Researcher: The target is a condensation domain-containing protein from Gilliamella apicola: MNNSNNTGFPMSDMQKAYWINITDGILENSSRIQYYCEYELSEFDLDKFKIAWNKVVNRHDMLRTVALDGGKQQILDHLEHDLLVYTDLRELEQTKKQEIYDAIQDKLSHRKFNCSELPQLDFHSLHDTAATKFILNLNMWAIDAPSVNTIPLVFS

The starting design is a 73-residue minibinder: SAKILRFRANGKRYRLEFRPDRVEIRVGNRKVFLLNAIDRLLLAALRFTLRQMGISRRKTERVMRRVRRLLAQ

Folding the sequences together gives this model.
Amino acid sequence: MNNSNNTGFPMSDMQKAYWINITDGILENSSRIQYYCEYELSEFDLDKFKIAWNKVVNRHDMLRTVALDGGKQQILDHLEHDLLVYTDLRELEQTKKQEIYDAIQDKLSHRKFNCSELPQLDFHSLHDTAATKFILNLNMWAIDAPSVNTIPLVFS
Amino acid sequence: SAKILRFRANGKRYRLEFRPDRVEIRVGNRKVFLLNAIDRLLLAALRFTLRQMGISRRKTERVMRRVRRLLAQ
């Protein structure tokens, strides 16, 4: 046992179950659990979003966790900034808007998270004239109950 | 064909739709997919998600009993 390099702390039993299913790859995508969420907002204020998001990340350190060998995990000091992928649809024809949305949904539905490195989530916004669609995709391995409840509050 | 279950909680109307590769949850301006779930993990993830949406333990278990009955058909 090497005590001089022991960092991190144990995963929960639920996290271990997700981790095994994600890393084994026995069934392509059939064993992974992802929380994919879309919000339709009449207005989106990027500056207000950034402020609220920084508060969420500071409050919920599991959003900054990575898996280590031996069923352990480690919380890193900070999440990379600028995780939001901004897409402007406002001057595009409707068929192109749908094509872009479908491609993003398909990409995120097949997103293969690496539990060993950040990020454990994806953010996308699709901005149209009348509304903004905001997409959040989470690796359920890393996300605890308070994080899931807090993220939607960013938009209120 | 798709299996659908509707219920009310906390003054809101919820619609659950069960598809072969996902469960869609619609409430207000939110649409949530539980993707890539297998049957056992799907039910656990759904219960967890309903609780995180603020639905009480008691109401959540009542909804989950209805879900199990629906999926057993």

How does it sit?

Modeller: All structures and binding effects here are computed, not measured. The binder's fourth strand pairs with a target strand, with binder Lys31, Phe33 and Leu35 making backbone hydrogen bonds to target Glu38, Tyr36 and Gln34. Alongside, the binder's first helix rests against target Ile33, Met140 and Ala145.

Researcher: What do the binder mutations p.Leu34Pro and p.Gln52Phe do?

Modeller: Predicted binding is reduced, and no reliable pose emerges. Proline lacks a backbone amide hydrogen and may distort the pairing strand, though its effect is not separated from the helix mutation.

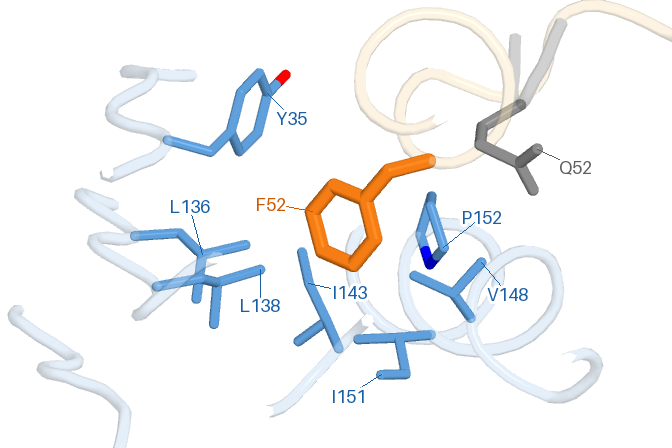
Binder p.Gln52Phe near target Val148 and Pro152, with the old side chain gray, the new orange and target residues blue. In every panel, a dashed line is a polar contact in that particular model; only those that persist from model to model count as bonds in the text.

Researcher: And p.Leu41Phe?

Modeller: Predicted binding is essentially unchanged. This helix position keeps target Asn21 and trades Ile33 for Ala17 and Tyr18, while binder Leu35 loses its backbone bond. Gains and losses may cancel.

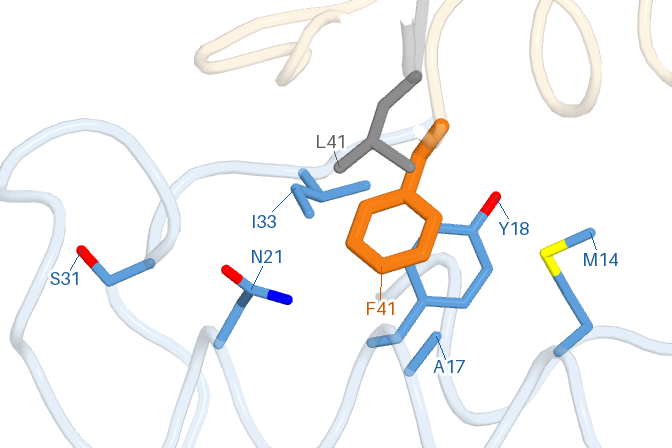
Binder p.Leu41Phe near target Ala17, Tyr18 and Asn21.

Researcher: What about p.Gln52Tyr?

Modeller: The calculation is about neutral. The ring adds packing against target Ile143 and Asp144, but the hydrogen bond to target Asn149 goes, and binder Phe48 leaves target Met140.

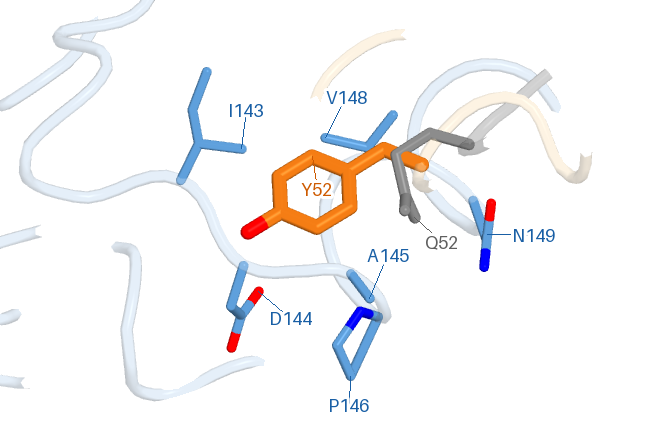
Binder p.Gln52Tyr near target Ile143, Asp144 and Asn149.

Researcher: How about p.Phe33His with p.Leu35Asp?

Modeller: This variant is a poorer predicted binder and cannot be placed confidently. Both original side chains packed against target Tyr36, which polar replacements may cover less well.

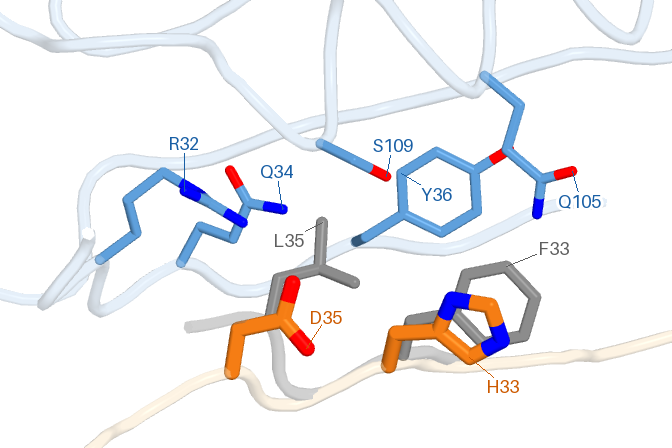
Binder p.Phe33His and p.Leu35Asp near target Tyr36 and Ser109.

Researcher: What happens with p.Arg30Met?

Modeller: Predicted binding is improved, making this the best design so far. Arginine hydrogen-bonded to target Tyr35 and touched Tyr39 and Pro152; methionine lies against target Cys37 and Tyr39. A flexible, uncharged chain plausibly suits that largely nonpolar patch.

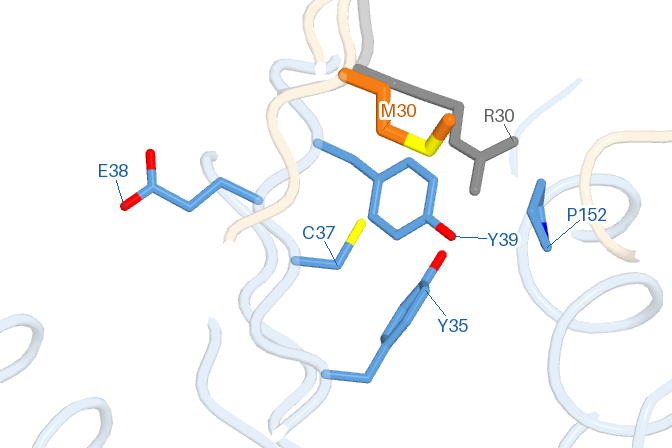
Binder p.Arg30Met near target Cys37 and Tyr39.

Researcher: On that background, what of p.Asn29Tyr, p.Asn36Asp and p.Leu41Glu?

Modeller: They are strongly disfavored by the calculation, with no dependable pose. Binder Asn29 had hydrogen-bonded to target Glu40, Asn36 touched target Arg32, and Leu41 covered target Ala17 and Tyr18. Burying charge there could be costly, but no mutation is isolated.

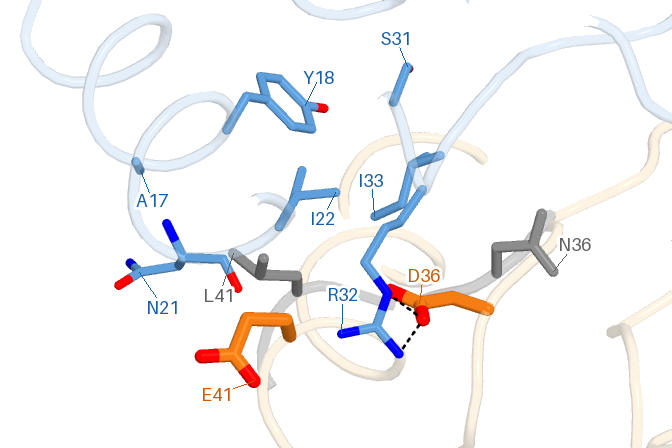
Binder p.Asn36Asp and p.Leu41Glu near target Tyr18 and Arg32.

Researcher: And p.Leu34Met with p.Asn36Glu?

Modeller: The pair is computed to be unfavorable. Binder Leu34 only grazed the target strand, and Asn36 met target Arg32. The new placement is uncertain, so contacts offer no explanation.

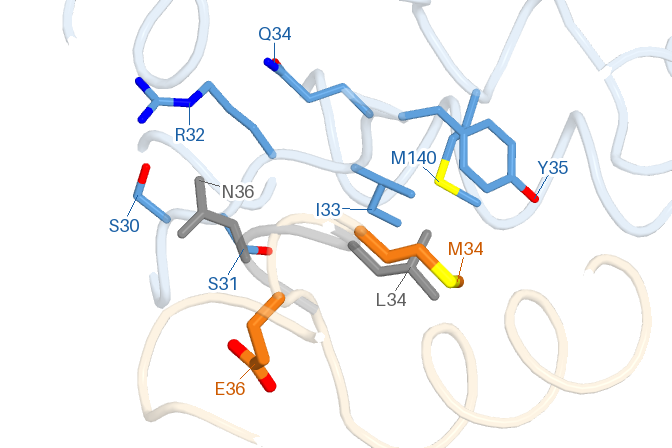
Binder p.Leu34Met and p.Asn36Glu near target Arg32 and Tyr35.

Researcher: How do p.Phe33Tyr, p.Leu42Met and p.Phe48Ile fare?

Modeller: They give a better predicted binder and are carried forward. Binder Tyr33 keeps the backbone bond and packing with target Tyr36, position 42 still has no consistent contact, and position 48 shifts from target Met140 and Ala145 to Met14. Branched isoleucine may fit better there, but the credit belongs to the set.

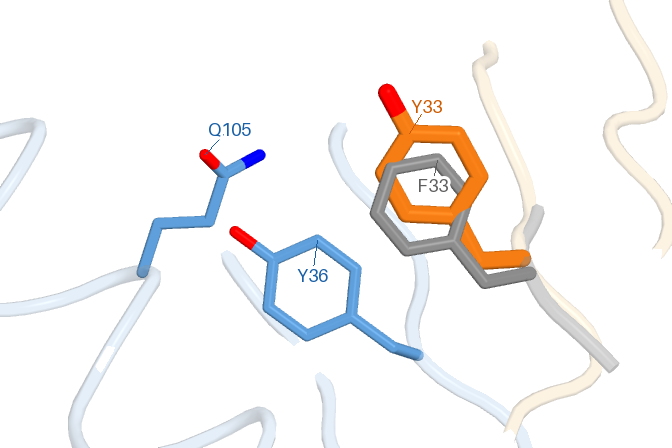
Binder p.Phe33Tyr near target Tyr36 and Gln105.

Researcher: What about p.Leu35Ile with p.Gln52Asn?

Modeller: The calculation favors them, so both stay. Binder Ile35 retains leucine's contacts with target Gln34 and Ser109, while position 52 moves from target Ala145 and Asn149 to Pro146. Some packing is lost elsewhere, so the contacts do not explain the gain.

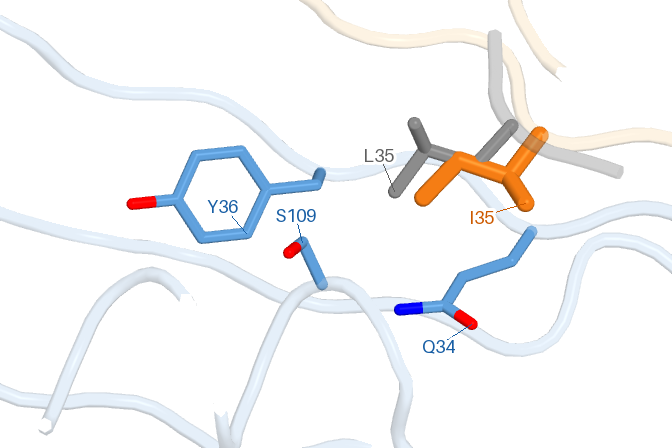
Binder p.Leu35Ile near target Gln34 and Ser109.

Researcher: And p.Lys31Arg with p.Asn36Gly?

Modeller: Predicted binding is improved, and this becomes the best design so far. Arginine preserves lysine's salt bridge to target Glu38 and hydrogen bond to target Tyr101. Glycine gives up target Ile33, which binder Met42 now contacts, and binder Met30 regains target Cys37. A more flexible loop might let its neighbors settle.

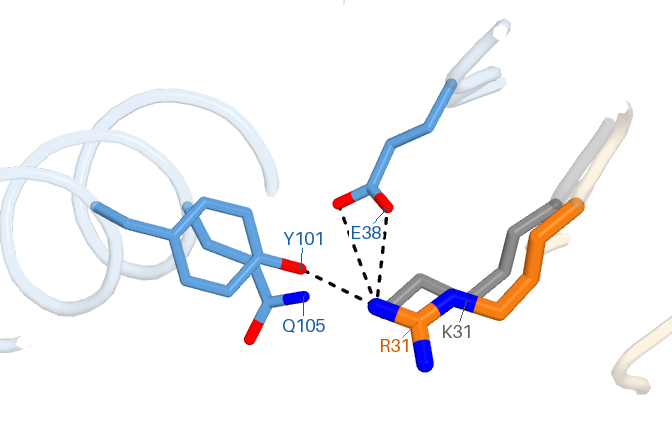
Binder p.Lys31Arg near target Glu38 and Tyr101.

Researcher: What do p.Asn29His and p.Met30Trp do?

Modeller: Predicted binding is greatly reduced. Histidine keeps the backbone pairing with target Glu40 but loses asparagine's additional hydrogen bond to it. Tryptophan extends methionine's packing to target Asn149 and Pro152, so wider contact is no guarantee of a gain.

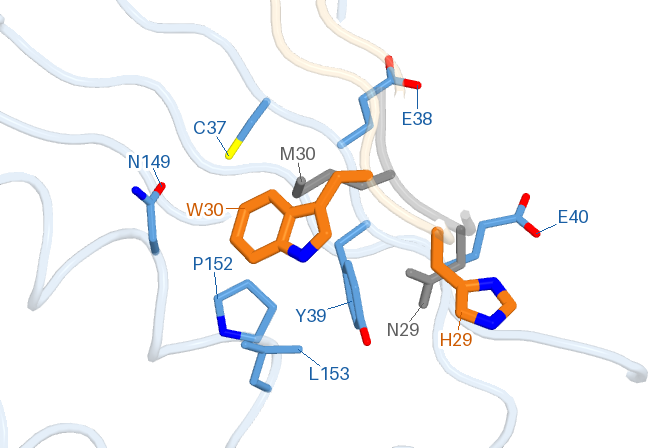
Binder p.Asn29His and p.Met30Trp near target Tyr39, Glu40 and Pro152.

Researcher: How about p.Arg31Leu with p.Tyr33Glu?

Modeller: That is a much poorer predicted binder, lacking a trustworthy pose. Leucine cannot form the salt bridge to target Glu38, and glutamate replaces the ring against target Tyr36 with a charge that Glu38 may repel.

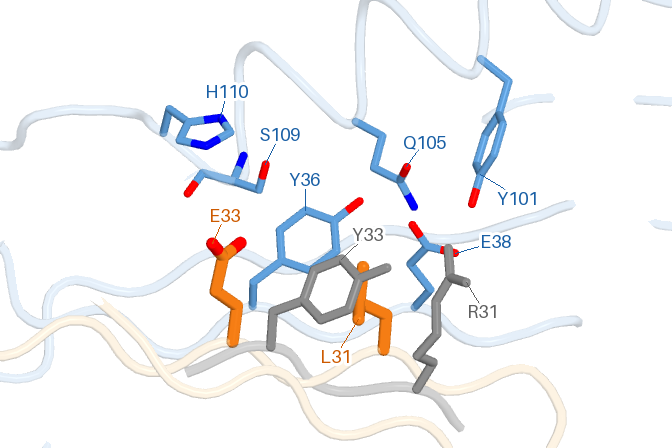
Binder p.Arg31Leu and p.Tyr33Glu near target Tyr36 and Glu38.

Researcher: And p.Arg31Phe with p.Tyr33Arg?

Modeller: Predicted binding hardly changes, and neither is kept. The salt bridge goes, but both backbone bonds survive. Phenylalanine lies against target Tyr36 and Glu38, while arginine packs against Tyr36 and hydrogen-bonds to target Ser109. Other contacts can apparently replace the bridge.

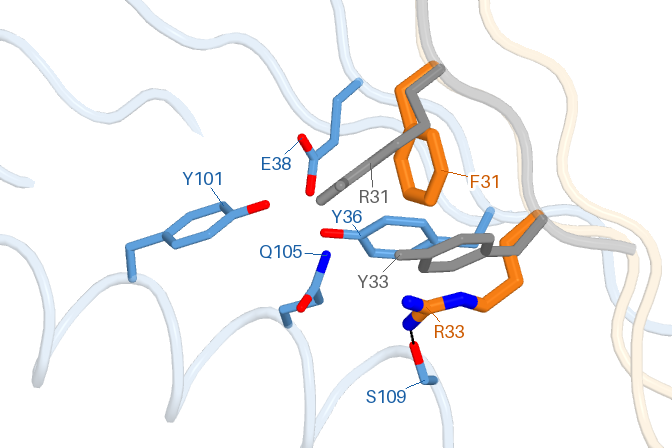
Binder p.Arg31Phe and p.Tyr33Arg near target Tyr36, Glu38 and Ser109.

Researcher: What of p.Ile35Leu, p.Ile48Arg and p.Asn52Gln?

Modeller: The calculation disfavors them. Position 35 keeps its contacts, position 52 trades target Ala145 and Asn149, its current partners, for Val148, and Arg48 merely brushes target Met14. Lost nonpolar packing may contribute, though this variant also reverses an earlier favorable pair.

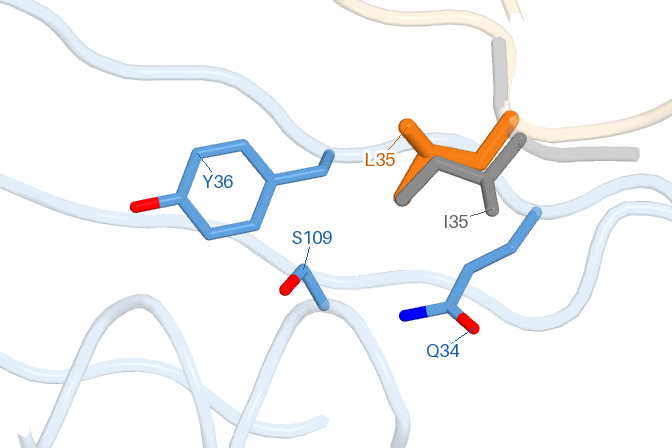
Binder p.Ile35Leu near target Gln34 and Ser109.

Researcher: What does p.Leu34Ala do?

Modeller: It is computed to be highly unfavorable. In the best design so far, leucine packs against target Tyr35; alanine only skims target Gln34. Binder Thr49 picks up Tyr35, but apparently cannot make up for the missing hydrophobic bulk.

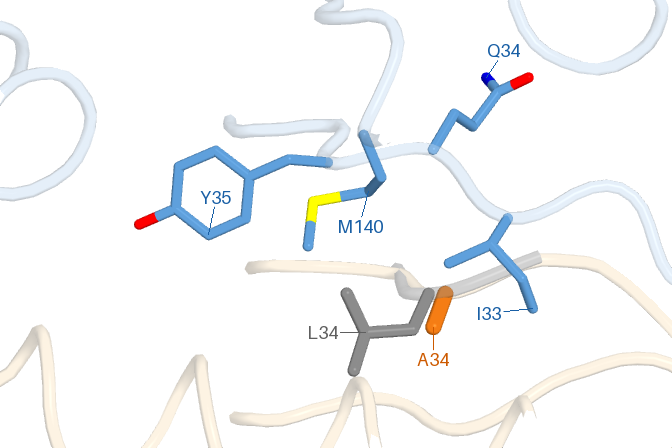
Binder p.Leu34Ala near target Gln34 and Tyr35.

Researcher: And p.Ile48Trp?

Modeller: Predicted binding is reduced. The side chain leaves target Met14 for Met140, Ile143, Ala145 and Val148, while binder Ile35 and Leu41 lose some packing. The large ring may nudge the rest of the interface out of place.

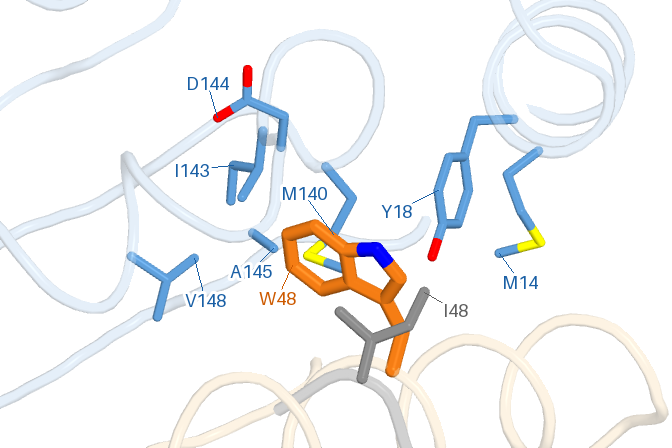
Binder p.Ile48Trp near target Met14, Met140 and Ile143.

Researcher: How do p.Arg31Asn, p.Leu41Asp and p.Met42Val fare?

Modeller: They make a poorer predicted binder. Asparagine loses the side-chain bonds to target Glu38 and Tyr101, and aspartate gives up leucine's packing around target Ala17 and Tyr18. Either loss could matter; valine still contacts target Ile33.

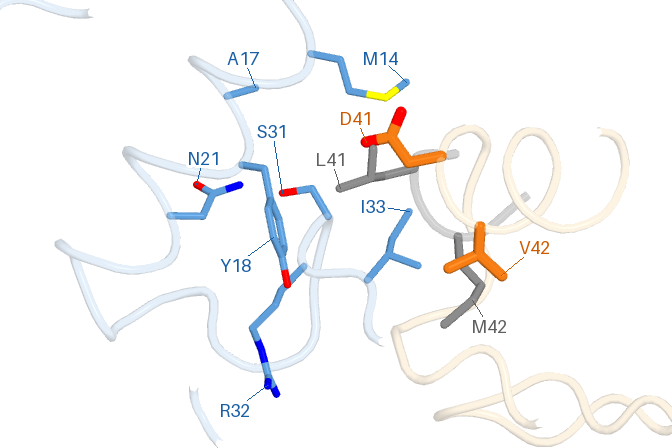
Binder p.Leu41Asp and p.Met42Val near target Tyr18 and Ile33.

Researcher: What about p.Met30Gly with p.Ala45Thr?

Modeller: The pair is disfavored by the calculation. Glycine removes the side chain covering target Cys37 and Tyr39, and neighboring binder Arg31 loses its salt bridge. Threonine leaves target Ile33 and gains a hydrogen bond to target Tyr18, seemingly too little compensation.

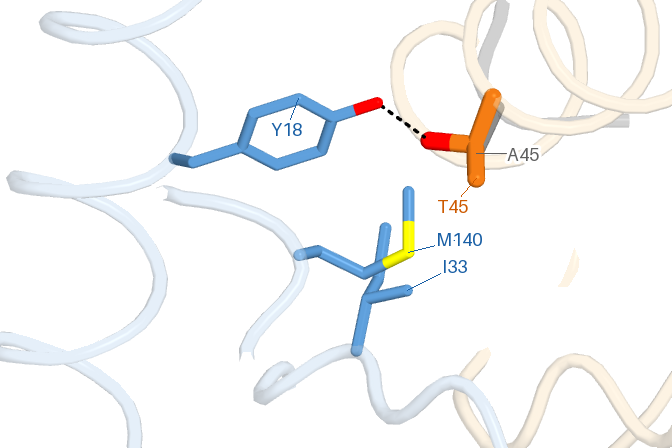
Binder p.Ala45Thr near target Tyr18, Ile33 and Met140.

Researcher: Which design is best overall?

Modeller: The one carrying p.Arg30Met, p.Lys31Arg, p.Phe33Tyr, p.Leu35Ile, p.Asn36Gly, p.Leu42Met, p.Phe48Ile and p.Gln52Asn. It is a far better predicted binder than the start, with a confidently modelled interface.

Its sequence is: SAKILRFRANGKRYRLEFRPDRVEIRVGNMRVYLIGAIDRLMLAALRITLRNMGISRRKTERVMRRVRRLLAQ

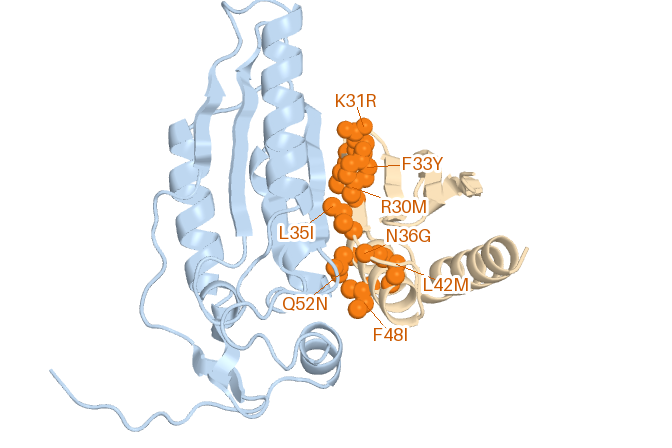
The final complex, with the target pale blue, the binder pale orange and side chains that differ from the start as orange spheres.

Researcher: So what does this target want from a binder?

Modeller: The predictions favor backbone pairing from binder positions 29, 31, 33 and 35 to target Glu40, Glu38, Tyr36 and Gln34. Along that stretch, they favor asparagine at 29 for its extra hydrogen bond, methionine at 30 against target Cys37 and Tyr39, and leucine at 34 against target Tyr35; single mutations support the latter two. Binder Arg31 complements target Glu38 and binder Tyr33 covers target Tyr36, although phenylalanine at 31 with arginine at 33 does about as well.

On the helix, they favor nonpolar side chains: Leu41, Met42 and Ala45 around target Tyr18 and Ile33, and Ile48 against target Met14. Avoid alanine at 34 and tryptophan at 48. Proline at 34, glycine or tryptophan at 30, and acidic residues at 33, 35, 36 or 41 also look risky, though each appears only alongside other mutations.